# Reading a nanobody interface on heme oxygenase

Our target is a heme oxygenase from Bacillales: MIVITNTIRVKKGAGESLAERFNRPGEVEKSQGFLALNLLQTRDTEEYDEFVVWTMWTSKEAHDEWTRGETFRKSHSGPRPDFILSSKITYYDVVGQRNPVSSPLEVN

Our starting binder is this nanobody: DVQLQESGGGLVQAGGSLRLSCAASGSSISDYLMGWWRQAPGKEREFVARIFSPDNIDLADSVKGRFTISIDSAENTLALQMNRLKPEDTAVYYCFAYNFWGYWGQGTQVTVSS

Computed backbone of the complex, before any changes:
């Protein structure tokens, strides 16, 4: 299980435009091995707004297969919006995970 | 932003080798997921190879064992070593850089004669 993040810094106050792009259903949700996408905003920034596009996949191979596709190629082209100041991609191995129990109020 | 310029294409006989290079400017290549895509006449662009780090490489099945992708951070260049070339490898090869947004080079022609 792998997490890939894109950490994006934008002009202060431009975050609404970025969030709108991610609140629409896309094609990545249909990819085999896709688990989740979260758009995160870093709290307490002063000079810029910062967002993290956080994605989780069952494997690196699942993400590789999606990034080989034409849907990925077409969704990541065109003129870069001028409100984007910088971006950084990071790969993480998920080395531990905990989930809520389905019935936390069970009396046993 | 990053600007990309490919070089090293040309005409080669089947079984031969070529080395493609992609020079990046405007940003450090090490900040990007770098790759090569190719487009044969009348077809869509198809994935060939990509690299983020020496331990994070992906190759299309059709080129595994024949092509090697590498980055040179000091020269700010991406390379594709293509060995045992086949006529079906004939295409325009495009350099691609990604870190949330994608950037394309202009392409370099590779022609493999039988």
């Amino acid at each position: 299980m792998i997490v890939i993040t894109n950490t994006i810094r934008v002009k202060k106050g431009a975050g609404e435009s970025l969030a709108e792009r991610f609140n629409r259903p896309g094609e990545v949700e249909k990819s085999q091995g896709f688990l989740a996408l979260n758009l995160l905003q870093t709290r307490d920034t002063e000079e810029y707004d910062e967002f993290v596009v956080w994605t989780m996949w069952t494997s690196k191979e699942a993400h590789d297969e999606w990034t080989r596709g034409e849907t990925f190629r077409k969704s990541h082209s065109g003129p870069r919006p001028d409100f984007i100041l910088s971006s950084k991609i990071t790969y993480y191995d998920v080395v531990g995970q905990r989930n809520p129990v389905s019935s936390p109020l069970e009396v046993n | 932003d990053v600007q990309l310029q490919e070089s090293g294409g040309g005409l080669v006989q089947a079984g031969g080798s070529l080395r493609l290079s992609c020079a990046a400017s405007g940003s450090s290549i090490s900040d990007y997921l770098m790759g090569w895509w190719r487009q044969a006449p009348g077809k869509e662009r198809e994935f060939v190879a990509r690299i983020f780090s020496p331990d994070n490489i992906d190759l299309a099945d059709s080129v595994k064992g024949r092509f090697t992708i590498s980055i040179d951070s000091a020269e700010n260049t991406l390379a594709l070593q293509m060995n045992r070339l086949k006529p079906e490898d004939t295409a325009v090869y495009y350099c691609f850089a990604y870190n949330f947004w994608g950037y394309w080079g202009q392409g370099t022609q590779v022609t493999v004669s039988s």

Let's look at the site. On one side, target helices present K60, D64, T67, R68, F72, R73 and H76. Alongside run strands carrying N6, I8 and S87 through Y91, and a loop carrying R80 and P81. The nanobody reaches this surface with CDR2, CDR3 and several framework residues. Numbering is sequential along each chain, with no antibody scheme.

Nothing here is measured in a lab: the structures and the verdict on each change all come from computation. Each variant is built on the best design so far, which we call the baseline, and compared with it.

## 1. N56D

N56D gives a worse binder, by prediction. In CDR2, N56 rests against the target's K60 and Y91. Aspartate forms a salt bridge with K60, but gives up that packing and brings its negative charge near the target's D64. The new ion pair apparently does not cover those costs, so we keep asparagine.

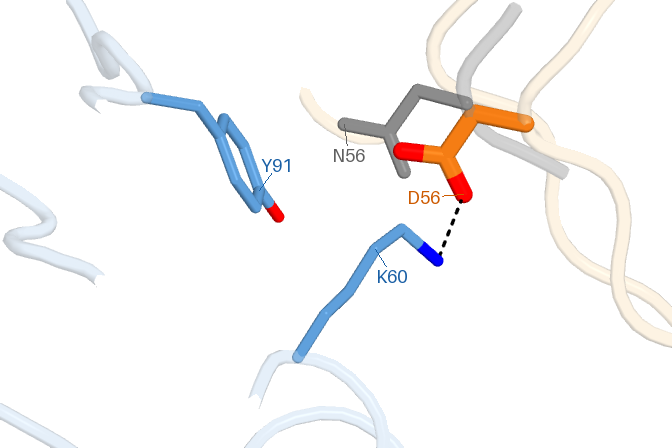
N56D beside target K60 and Y91, with the old side chain in gray, the new one in orange and target residues in blue. Throughout, dashed lines are the polar contacts of just the one model drawn; the text counts only contacts that most of the models share.

## 2. F52Y + W101F

With F52Y + W101F applied, predicted binding is greatly reduced. In the baseline, F52 of CDR2 lies on the target's I89 and Y91, while W101 of CDR3 spreads along the target loop from S77 to P81 and hydrogen-bonds to the G78 backbone. Phenylalanine is smaller and lacks tryptophan's hydrogen-bond donor. But the variant has no reliable docked structure, and we cannot separate the two substitutions. Neither is kept.

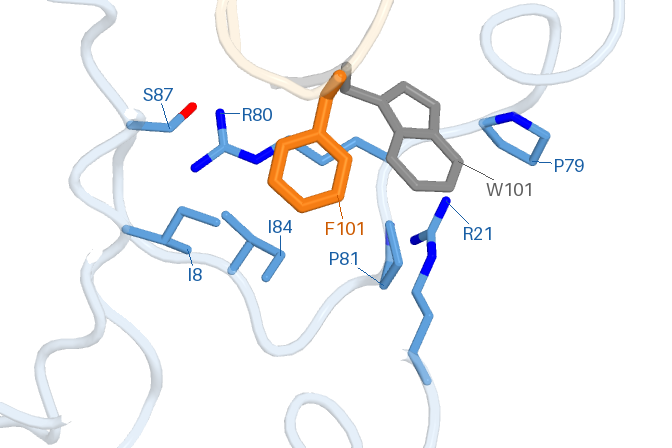
W101F near target P79, R80, P81 and I84.

## 3. D58Q + L59V

Swapping in D58Q + L59V is expected to leave a much weaker binder. Both CDR2 residues engage the target's R68, D58 through a salt bridge and L59 through its backbone. Glutamine removes the charge, and valine adds branching next to the main chain. Either could matter, and the modeled placement is too uncertain to tell us. The baseline stands.

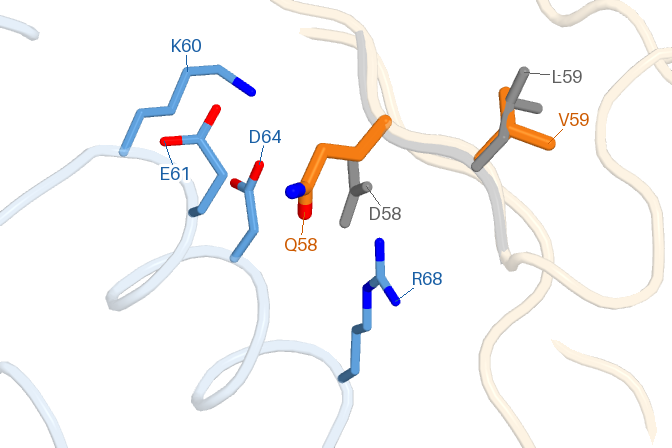
D58Q + L59V laid onto the earlier design's pose, near target K60, D64 and R68.

## 4. F52Y + G102L

The modeled complex suggests that F52Y + G102L tightens binding. Y52 keeps the ring contacts with the target's I89 and Y91 and adds a hydrogen bond to the I89 backbone. In CDR3, G102 offers only a backbone hydrogen bond with the target's H76. Leucine preserves it and also packs against F72, R73 and H76.

CDR1 joins in too, with D31 meeting the target's K88 and I89, and L33 touching I89, although F100 and W101 shed some contacts. Added packing and hydrogen bonding plausibly explain the gain, but we cannot divide the credit. Both substitutions enter the baseline.

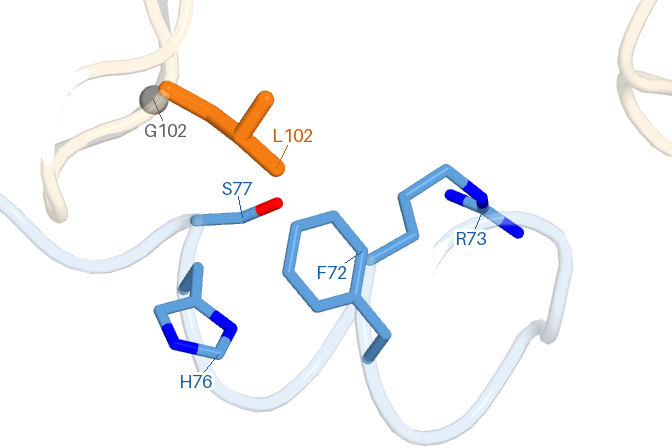
G102L beside target F72, R73, H76 and S77.

## 5. Y98T

Under Y98T, predicted affinity goes down sharply. The ring of Y98, in CDR3, touches the target's F72, H76 and I89, spanning helix and strand. Threonine is probably too short to do that, though we have no trustworthy complex to inspect. Tyrosine stays.

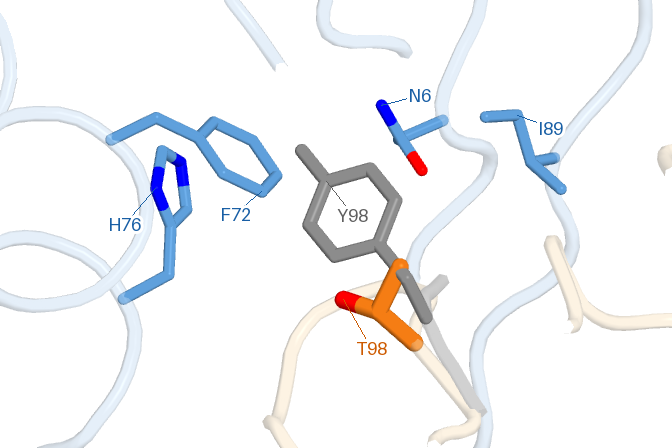
Y98T laid onto the earlier design's pose, near target N6, F72, H76 and I89.

## 6. D58E

D58E is computed to be a far worse binder, with no dependable binding position. Notice that the charge is unchanged. The binder's D58 pairs with the target's R68 while lying against the target's acidic D64. One extra methylene may upset that delicate placement, so we keep aspartate.

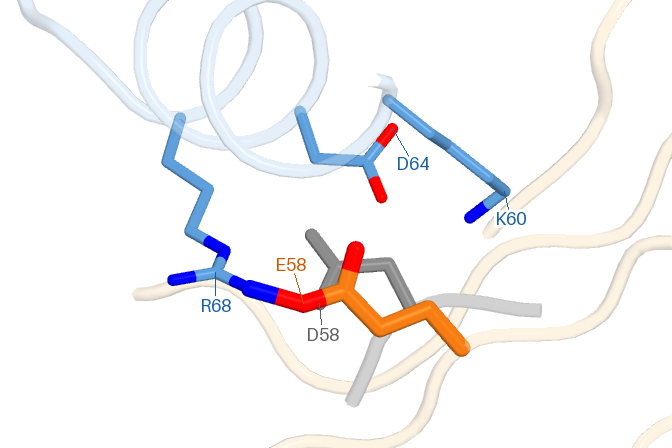
D58E near target K60, D64 and R68.

## 7. L33R + Y52S

With L33R + Y52S applied, modeled binding is much reduced. In CDR1, arginine trades leucine's packing on the target's I89 for a hydrogen bond to Y91. Serine at 52 holds no lasting contact, and the binder's D31 also lets go of the target's K88 and I89. Together, the substitutions strip much of the cover from this strand, which one new hydrogen bond seems unable to replace. We discard the pair.

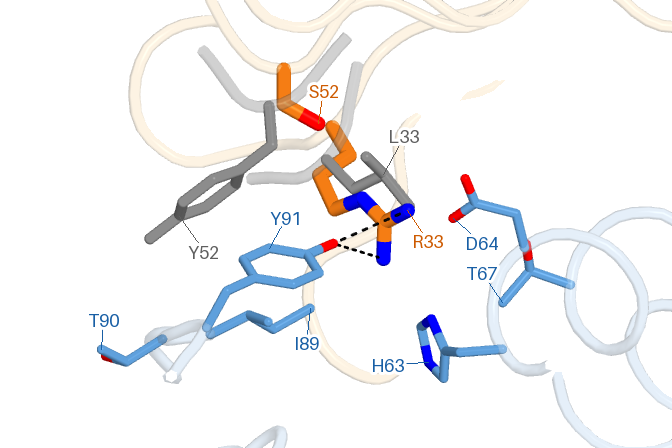
L33R + Y52S near target T67, I89, T90 and Y91.

## 8. D31Q + Y103F

Swapping in D31Q + Y103F should leave about an equally good binder, according to the prediction. Q31 stops packing on the target's K88 but retains the backbone hydrogen bond with I89, which needs no particular side chain. In CDR3, F103 loses tyrosine's hydrogen bond to the target's R80 and only grazes it. These side-chain contacts look dispensable, at least when changed together. The baseline is unchanged.

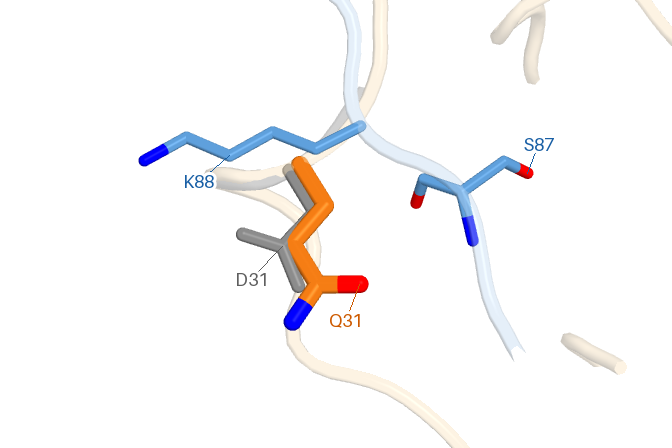
D31Q beside target S87 and K88.

## 9. F100Y

The modeled complex suggests that F100Y does not appreciably change binding. Either ring at this CDR3 position nestles against the target's N6, I8, F22 and V53, with the same backbone hydrogen bond to N6. The largely hydrophobic patch seems to accommodate the hydroxyl without rewarding it. We stay with phenylalanine.

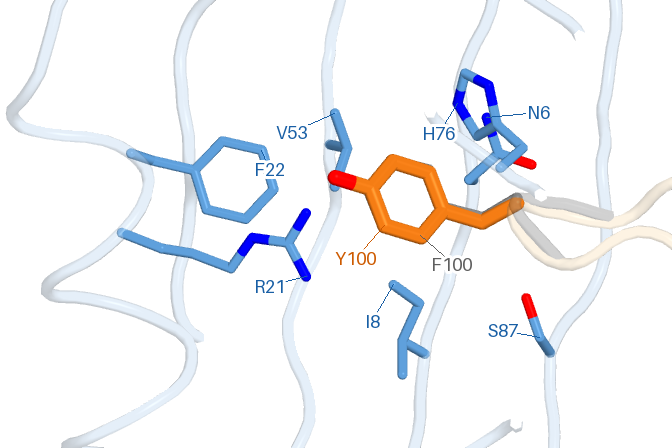
F100Y among target N6, I8, F22 and V53.

## 10. L59F + L102I

Under L59F + L102I, computed affinity falls steeply. In this baseline, L59 only brushes the target's R68, whereas L102 sits on F72, R73 and H76. Phenylalanine adds bulk at the first position, and isoleucine moves a branch toward the backbone at the second. Either might disturb the fit, but no convincing complex emerges, and both leucines remain.

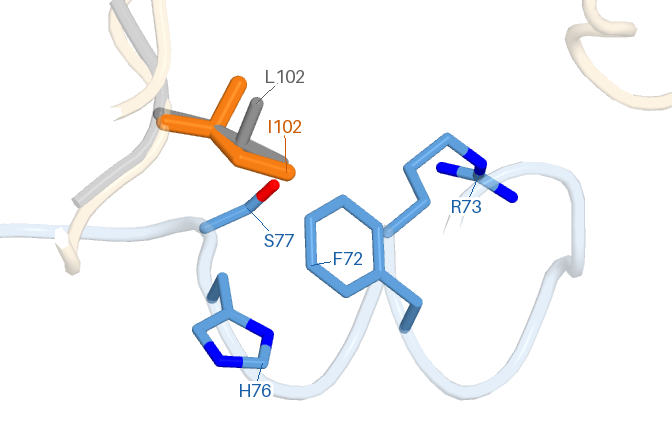
L102I near target F72, R73 and H76.

## 11. Y32V

Y32V makes a worse binder in the prediction. This CDR1 tyrosine hardly reaches the target's I89, and valine makes no persistent contact, so the direct contacts explain little. Farther away, the binder's F100 loses its hydrogen bond to the target's N6 and its packing on V53, while touching I84 instead. Perhaps Y32 helps position CDR3. We retain it.

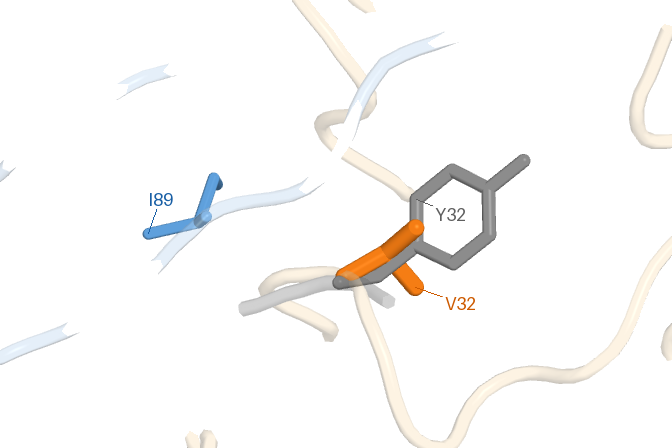
Y32V near target I89.

## 12. L102Y

With L102Y applied, binding is predicted to be strongly reduced. Leucine fits against the target's F72, R73 and H76, and a long, rigid aromatic side chain may be too much for that space. This is an inference, since the variant cannot be placed with confidence. Leucine stays.

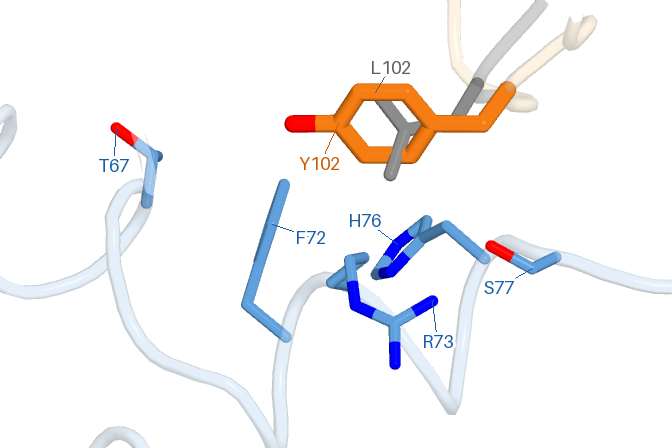
L102Y near target T67, F72, R73 and H76.

## 13. Y52R + Y98H

Swapping in Y52R + Y98H is predicted to leave a far weaker binder, whose position on the target is uncertain. Both tyrosines touch the target's I89, with Y52 also covering Y91 and Y98 covering F72 and H76. Their replacements are more polar and may suit these surfaces poorly, though the pair cannot tell us which matters. Neither goes forward.

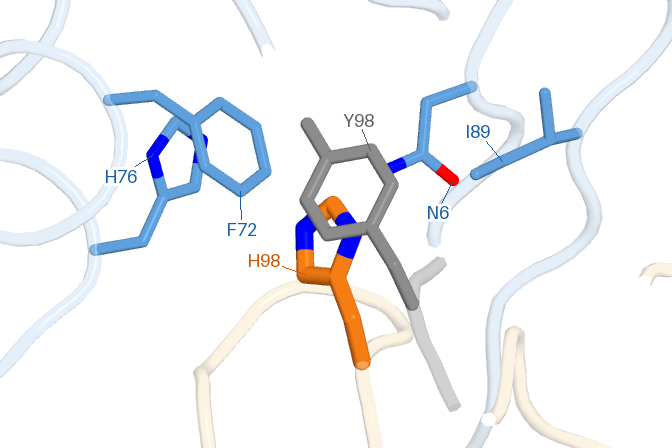
Y98H near target N6, F72, H76 and I89.

## 14. W101Y

The modeled complex suggests that W101Y loosens binding. In the current baseline, W101 covers the target's R80, P81 and I84, but tyrosine reaches only R80. The binder's D31 and L33 also lose their hold on the target strand. The larger ring system seems valuable here, which would fit the result for F52Y + W101F as well. We keep tryptophan.

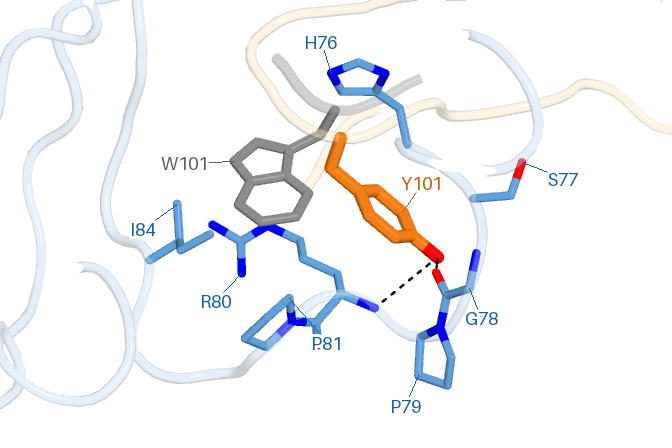
W101Y beside target R80, P81 and I84.

## 15. Y98H

Under Y98H alone, expected affinity drops heavily, again without a reliable complex. So this substitution is enough for a large predicted loss even without Y52R. Histidine is aromatic, but smaller and more polar than tyrosine. Taken with Y98T, this suggests that bridging the target's F72, H76 and I89 takes a large ring. Y98 remains.

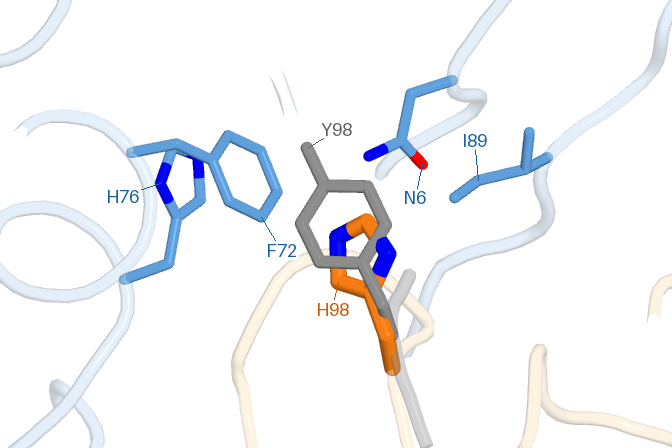
Y98H on its own, near target N6, F72, H76 and I89.

## 16. F100V + L102R

F100V + L102R is modeled as a much worse binder. Valine removes the ring that meets the target's I8, F22 and V53, while arginine puts a positive charge at a position facing the target's R73. Both are plausible liabilities, but with the docking unresolved we cannot single out either. The baseline holds.

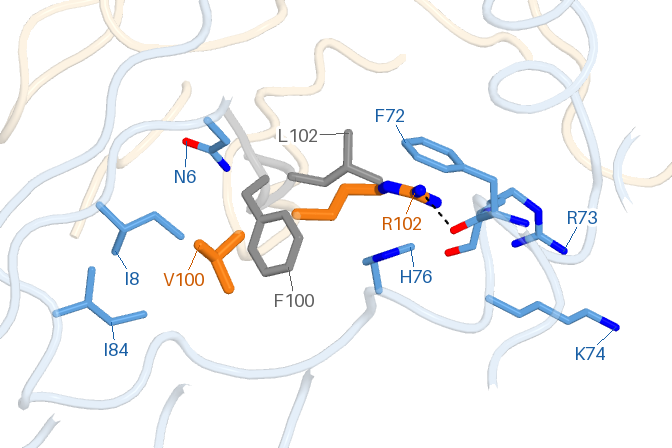
F100V + L102R near target N6, I8, F72, R73 and H76.

## 17. N56D + D58E

With N56D + D58E applied, predicted binding is severely reduced, and no credible arrangement appears. The substitutions alter the CDR2 residues that meet the target's K60, Y91 and R68, and crowd acidic groups near its D64. Each is unfavorable alone, and D58E by itself gives a loss of this kind. We keep neither.

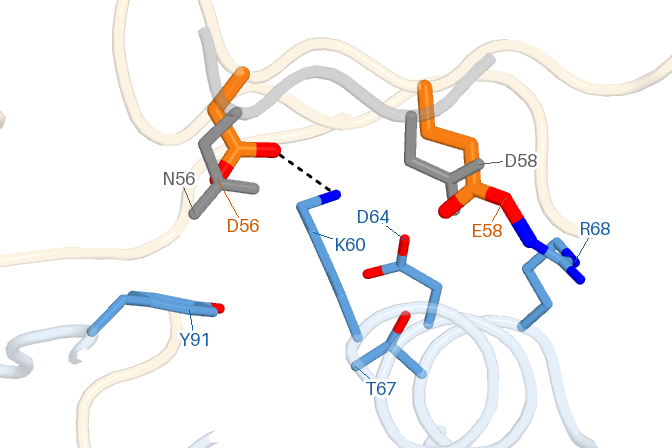
N56D + D58E near target K60, D64, R68 and Y91.

## 18. R50H

Swapping in R50H is expected to leave a stronger binder. In CDR2, R50 hydrogen-bonds to the target's T67 and the D64 backbone, but holds its positive charge close to R68. Histidine, shorter and mostly neutral, gives up T67, packs and hydrogen-bonds with D64, and avoids that like-charge encounter. The binder's W101 also picks up the target's R21. Relief of repulsion is a reasonable explanation, and H50 joins the baseline.

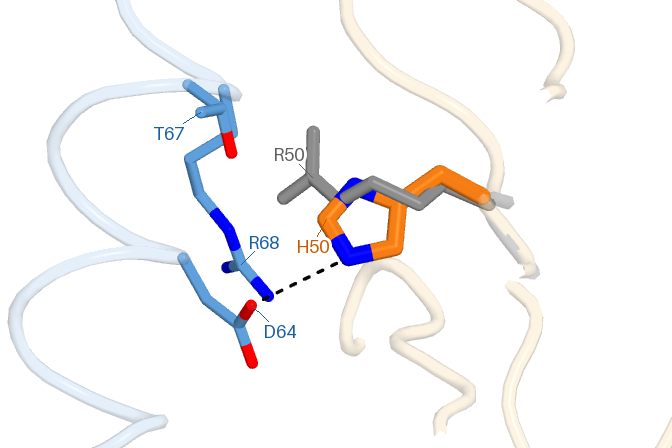
R50H beside target D64, T67 and R68.

## 19. D58F

The modeled complex suggests that D58F greatly loosens binding. Phenylalanine still touches the target's R68 but cannot form the salt bridge, and the binder's H50 loses its hydrogen bond to the target's D64. Escaping the like charge of D64 apparently does not compensate. Together with D58E, this suggests that both charge and length matter, so aspartate stays.

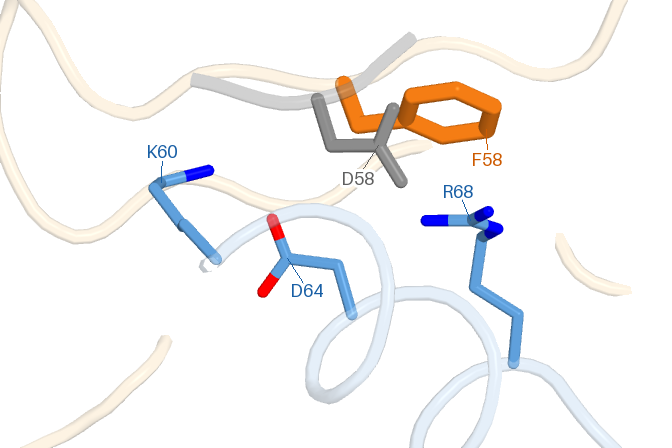
D58F near target K60, D64 and R68.

## The resulting design

The best design carries R50H + F52Y + G102L. It is predicted to bind far better than the starting nanobody, with moderate confidence in the modeled interface.

Here is its sequence: DVQLQESGGGLVQAGGSLRLSCAASGSSISDYLMGWWRQAPGKEREFVAHIYSPDNIDLADSVKGRFTISIDSAENTLALQMNRLKPEDTAVYYCFAYNFWLYWGQGTQVTVSS

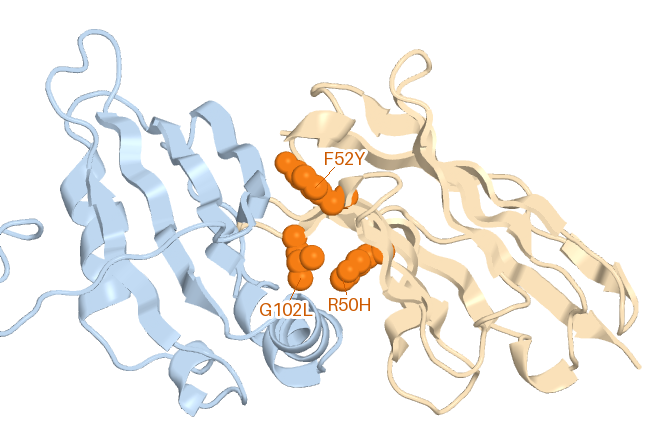
The whole final complex, with the target in pale blue, the binder in pale orange and the side chains that differ from the start as orange spheres.

## What this target wants

The predictions favor broad packing from CDR3. That means tyrosine at 98 across the target's F72, H76 and I89, phenylalanine or tyrosine at 100 against I8, F22 and V53, and tryptophan at 101 over R80, P81 and I84. Leucine at 102 against the helix and tyrosine at 52 against the strand are favored as a pair.

Around the target's K60, D64 and R68, the predictions favor precise polar chemistry: histidine at binder position 50, neutral asparagine at 56 and the short, charged aspartate at 58. They also favor keeping Y32, despite its slight contact, while positions 31 and 103 look more forgiving.

What they disfavor is shrinking the rings at 98 or 101, putting tyrosine at 102, lengthening or neutralizing D58, and adding a charge that finds a partner only by approaching a like charge on the target.